A minibinder for the pyrin domain of mouse NLRP4C

The surface we are covering is a patch of aromatic side chains and methionine, rimmed by charged residues. It belongs to the pyrin domain of mouse NACHT, LRR and PYD domains-containing protein 4C, and our 64-residue binder lays two helices across it.

Target: MASFFSDFGLMWYLEELNKKEFMKFKEFLKQEILQLRLKQISWTEVKKASREDLANLLLKHYEEKKAWDMTFKIFQKMNRKDLMERAGREIAG

Starting binder: SVEEFLRFPRRFFESMKGRMKISKKRLRRMLEKLAKKYFPDLSKKEQENIVREALKEYDEVLNQ

Every structure and binding effect here comes from computation, with nothing measured. Each variant is made from, and compared with, the best design so far, the incumbent.

We begin with F12T/F13Y/S15Y/M30I. In the binder's first helix, Phe12 lies against target Phe8, Gly9, Trp12, Tyr13 and Glu90, Phe13 meets target Trp12, and Ser15 grazes the rim. Met30, in the second helix, covers target Phe8, Met11, Trp12 and Glu52. With these replacements, the modelled complex seems more loosely bound. No reliable pose emerges, but shrinking Phe12 may leave the aromatic patch poorly covered.

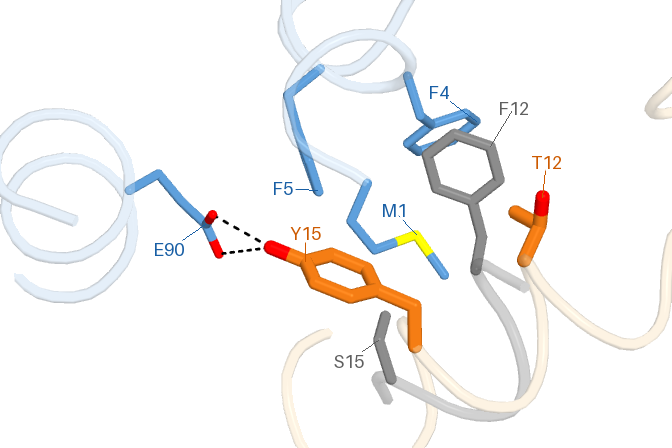
F12T and S15Y near target Phe4, Phe5 and Glu90, with the old binder overlaid on the new pose, old side chains gray, new ones orange and target residues blue. These views use one predicted model apiece and draw its polar contacts as dashes; the text goes by what most predictions agree on, which may be fewer bonds.

Next is F5L/F13Y/M20L/Y38W. Binder Phe5 touches target Phe4, Phe13 touches target Trp12, and loop residue Met20 has no steady partner. Tyr38, in the second helix, rests on target Phe4 and hydrogen-bonds to target Asp7 and the Ser3 backbone. The way I see it, this is a large predicted loss for binding. The new contacts are uncertain, though tryptophan may be too bulky for the tyrosine's place.

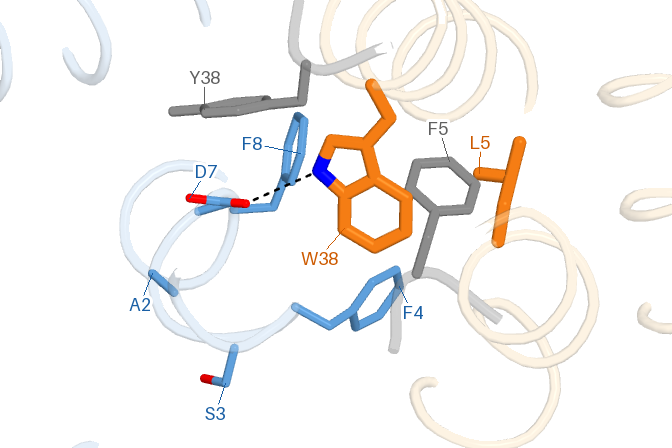
Y38W and F5L with target Ser3, Phe4, Asp7 and Phe8.

Y38Q changes only that tyrosine, beside target Ser3, Phe4 and Asp7. The predicted interface is far worse than the incumbent's, and the binder cannot be placed with confidence. Glutamine can also hydrogen-bond, so I suspect a ring of suitable size matters here.

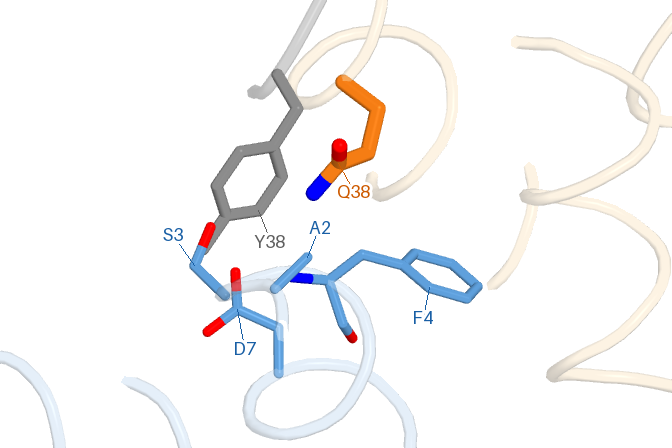
Y38Q with target Ser3, Phe4 and Asp7.

F12I/M16Q/R29K/K37Y alters the binder's central Phe12, its Met16 on target Trp12, and its Arg29 and Lys37, which form salt bridges to target Glu52 and Asp7 respectively. When these are introduced, the computed complex is much weaker, with no dependable pose. Lost aromatic packing and lost charge pairs could both contribute.

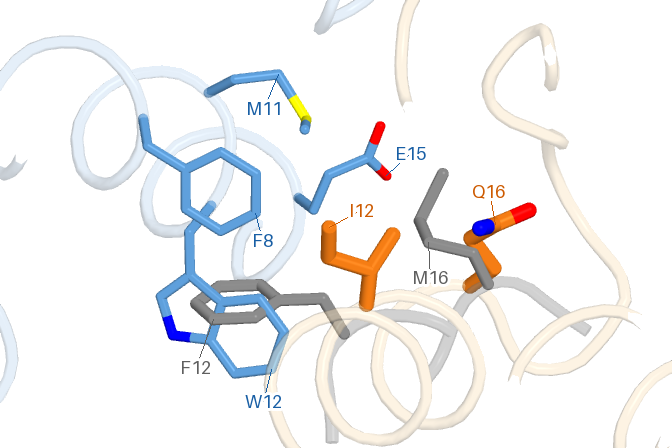
F12I and M16Q near target Phe8, Met11 and Trp12, with the old binder overlaid on the new pose.

F12R/E14R puts arginine in place of binder Phe12, on the aromatic patch, and Glu14, which has no steady contact. After this, the binder is predicted to bind more loosely. Its placement is unclear, but burying a charge among aromatic rings is probably costly.

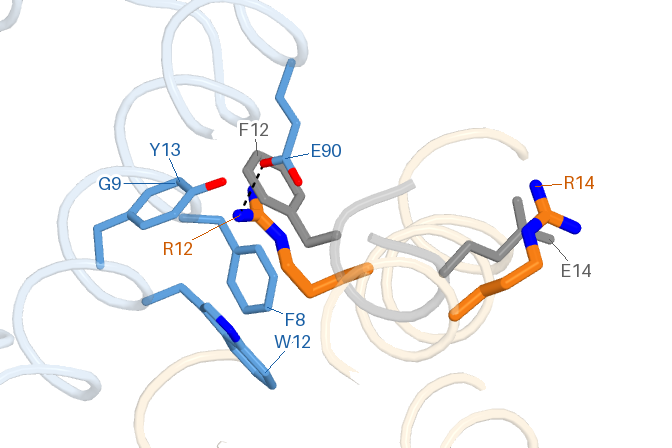
F12R and E14R with target Phe8, Trp12, Tyr13 and Glu90.

R19Y changes a binder loop arginine with no regular partner. After R19Y, the predicted affinity is about the same. The tyrosine leans on target Arg86, while binder Phe12 loses touch with target Trp12, so gains and losses may cancel.

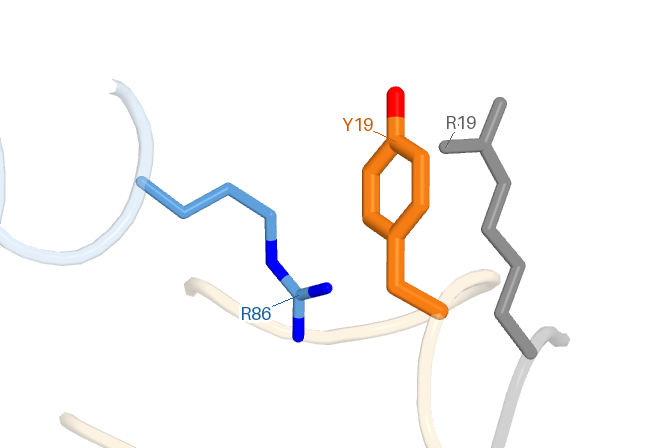
R19Y with target Arg86.

M30Y replaces the methionine lying over target Phe8, Met11, Trp12 and Glu52. With M30Y, the modelled complex seems far more loosely bound. There is no trustworthy pose, but a rigid ring probably cannot fit where flexible methionine does.

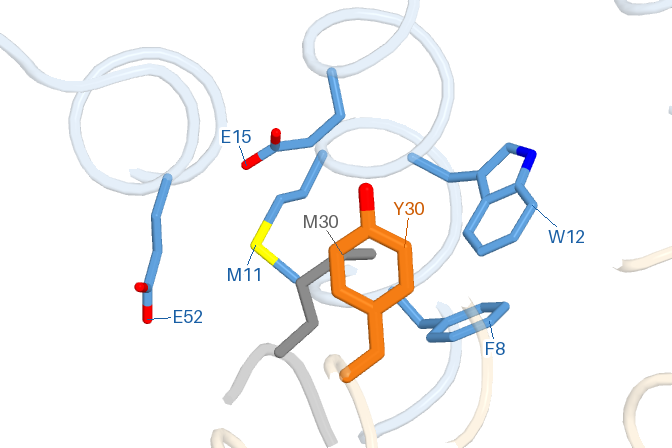
M30Y with target Phe8, Met11, Trp12 and Glu52.

E4W/M20V changes binder Glu4, in the first helix against target Phe5, and the unengaged Met20. As I read the prediction, this is a non-event for binding. Tryptophan reaches both Phe4 and Phe5 of the target, and valine finds no partner. Extra packing at this edge apparently adds little, and the starting design remains the incumbent.

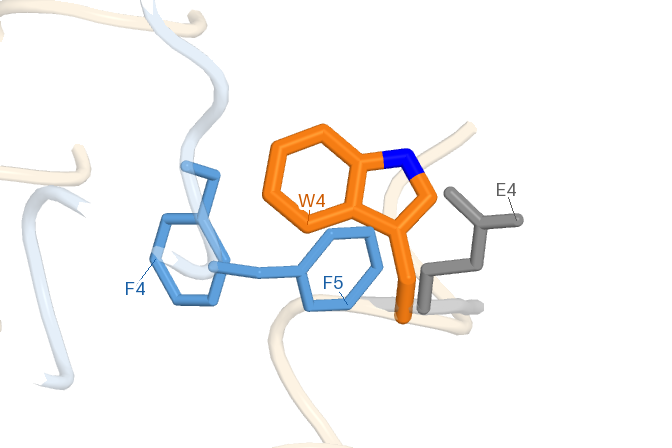
E4W with target Phe4 and Phe5.

Now M16Q comes alone, replacing the first-helix methionine on target Trp12. The predicted interface is slightly better than the incumbent's, so we carry it forward. Glutamine keeps that packing and hydrogen-bonds to target Tyr13 and Arg86. A polar side chain may suit this border between aromatic patch and charged rim.

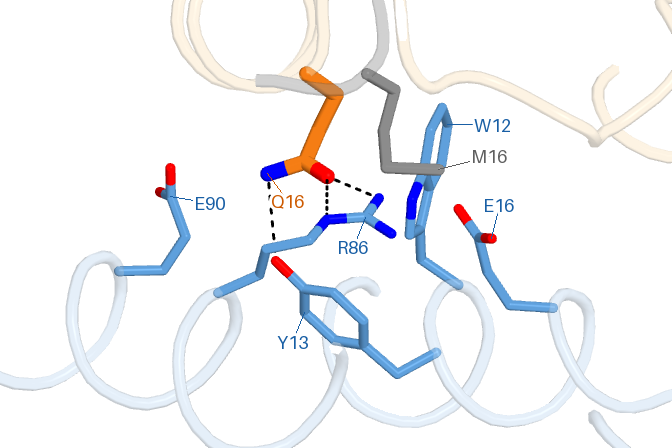
M16Q with target Trp12, Tyr13 and Arg86.

L34V shortens a second-helix leucine touching target Phe4, Asp7, Phe8 and Met11. When it is introduced, the computed complex is essentially no different, and leucine stays. Valine gives up target Asp7 but keeps the hydrophobic partners, suggesting that leucine's full bulk is unnecessary.

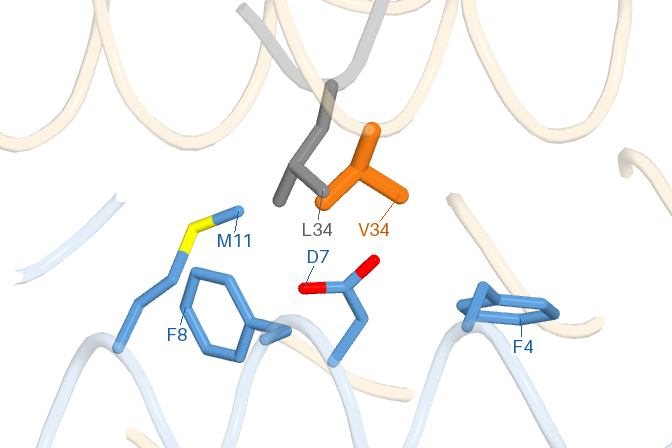
L34V with target Phe4, Asp7, Phe8 and Met11.

R19Y/Y38H changes binder Arg19, now against target Arg86, and Tyr38, on target Ser3, Phe4 and Asp7. After this pair, the binder is expected to bind tighter, and it becomes the incumbent. Tyr19 lies on target Arg86, while His38 keeps target Phe4 and the hydrogen bond to target Asp7. Since R19Y was neutral earlier, I suspect the compact polar ring of histidine, although the background has changed and Y38H is not isolated.

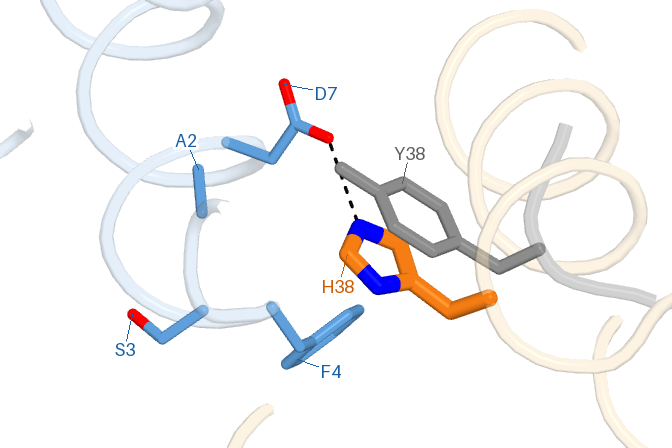
Y38H with target Ser3, Phe4 and Asp7.

Consider P9L/S15R/K33H/L34N. Binder Pro9 currently has no steady contact, Ser15 hydrogen-bonds to target Glu90, Lys33 pairs with target Glu52, and Leu34 touches target Phe4, Asp7, Phe8 and Met11. After these replacements, the predicted affinity is much higher, and all four are kept. In the first helix, Leu9 reaches target Phe8 and Arg15 lies against target Glu90. In the second, His33 touches target Met11 and hydrogen-bonds to target Asn56, while Asn34 hydrogen-bonds to the backbone of target Phe8. Removing proline may steady the helix, and the new hydrogen bonds may help, but no single replacement can claim the credit.

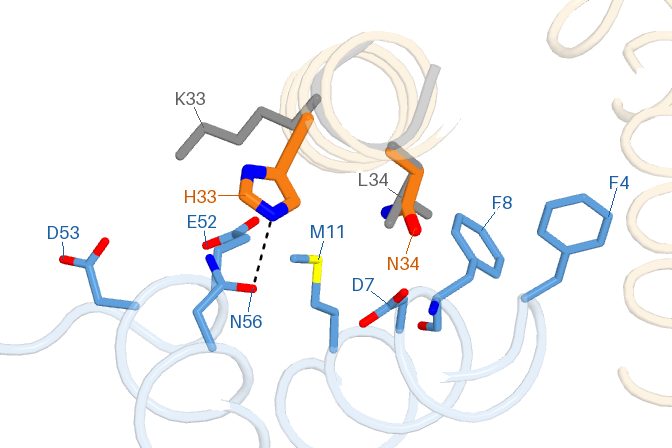
L34N and K33H with target Asp7, Phe8, Met11, Glu52 and Asn56.

M20H changes the loop methionine, which by now touches target Glu15 and Glu16. With M20H, the modelled complex seems about as tightly bound, so the incumbent stands. Histidine contacts only target Glu16, suggesting that little depends on this loop position.

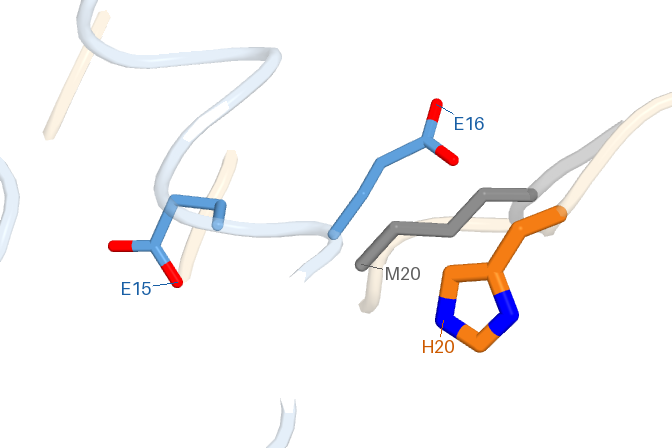
M20H with target Glu15 and Glu16.

L9I swaps the leucine on target Phe8 for its isomer. The way I see it, predicted binding is unmoved, and we keep leucine. Isoleucine meets the same ring, so either hydrophobic shape seems to serve.

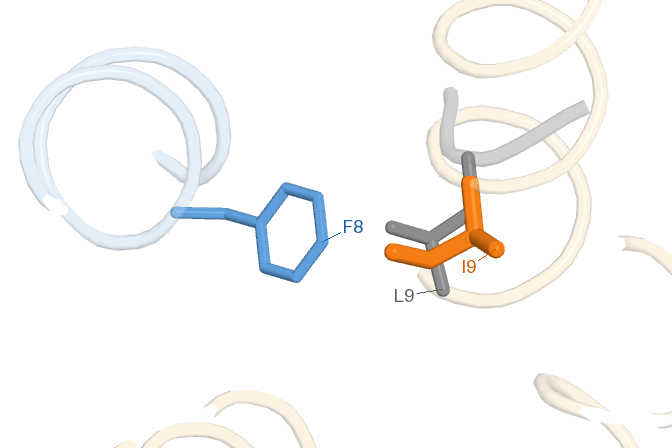
L9I with target Phe8.

L27V/L31G trims two second-helix leucines that both touch target Phe8. The predicted interface is roughly equal to that of the incumbent, which stays. Both new residues only graze that ring, so these contacts appear secondary. Glycine usually destabilizes a helix, and the contacts do not explain why it is tolerated.

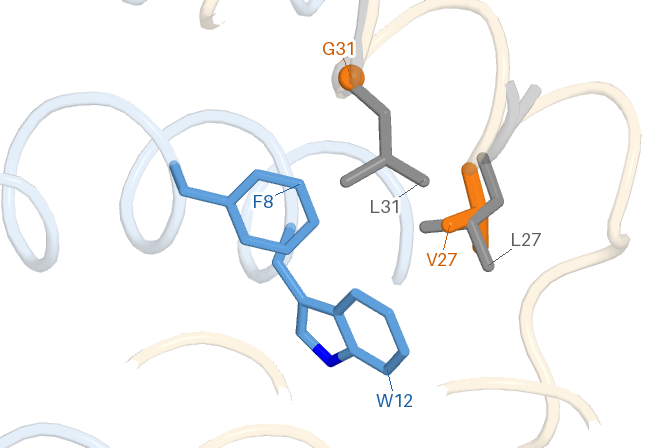
L27V and L31G with target Phe8 and Trp12.

Y19L/H33Q replaces binder Tyr19, on target Arg86, and His33, on target Met11 and Asn56. When these are introduced, the computed complex is probably weaker, and neither is kept. Leucine still meets target Arg86. Glutamine retains target Met11 and the hydrogen bond to target Asn56, but no longer packs against the latter. Flat rings may fit better at one site or both.

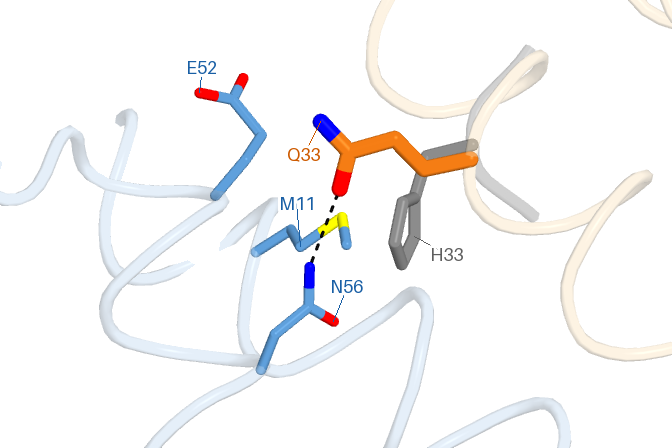
H33Q with target Met11, Glu52 and Asn56.

Q16T shortens the glutamine that now hydrogen-bonds to target Trp12, Tyr13, Arg86 and Glu90. After Q16T, the predicted affinity is about the same, and glutamine stays. Threonine keeps only the packing on target Trp12, while binder Arg11 gains a salt bridge to target Glu90. Either that compensates, or the hydrogen bonds are worth little.

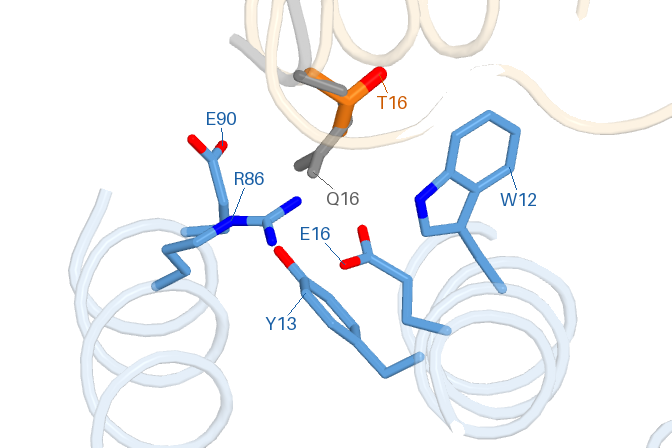
Q16T with target Trp12, Tyr13, Arg86 and Glu90.

The best design overall therefore carries P9L/S15R/M16Q/R19Y/K33H/L34N/Y38H. It is predicted to bind far better than the start, with a confidently modelled interface.

Final binder: SVEEFLRFLRRFFERQKGYMKISKKRLRRMLEHNAKKHFPDLSKKEQENIVREALKEYDEVLNQ

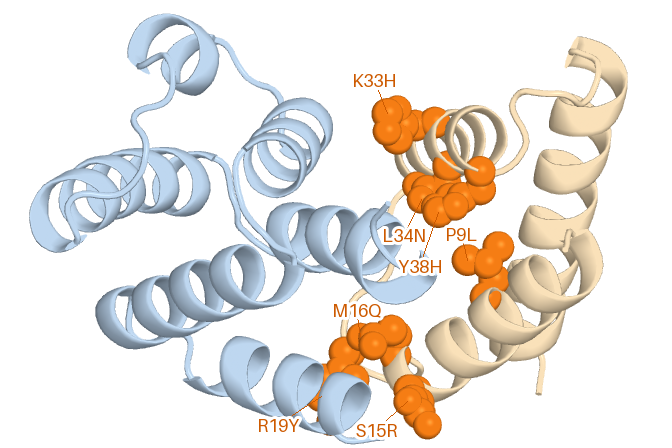
The final complex, with the target pale blue, the binder pale orange and side chains that differ from the start as orange spheres.

So what does this target want? Over its Phe8, Met11 and Trp12, the predictions favor a binder with aromatic Phe12 and flexible Met30. Tyrosine at binder position 30 is strongly disfavored, and every variant lacking Phe12 fares worse, though always with other replacements present. At binder position 38, they favor a ring that can rest on target Phe4 and hydrogen-bond to target Asp7: use histidine or tyrosine, and avoid glutamine.

Around that center, the predictions favor a polar residue at binder position 16 and, as a group, Leu9, Arg15, His33 and Asn34. The favored binder also keeps Tyr19 on target Arg86, and Arg26, Arg29 and Lys37 paired with target Glu15, Glu52 and Asp7. Binder positions 4, 20, 27 and 31 look tolerant. The predictions favor preserving the hydrophobic center and matching the rim with polar side chains.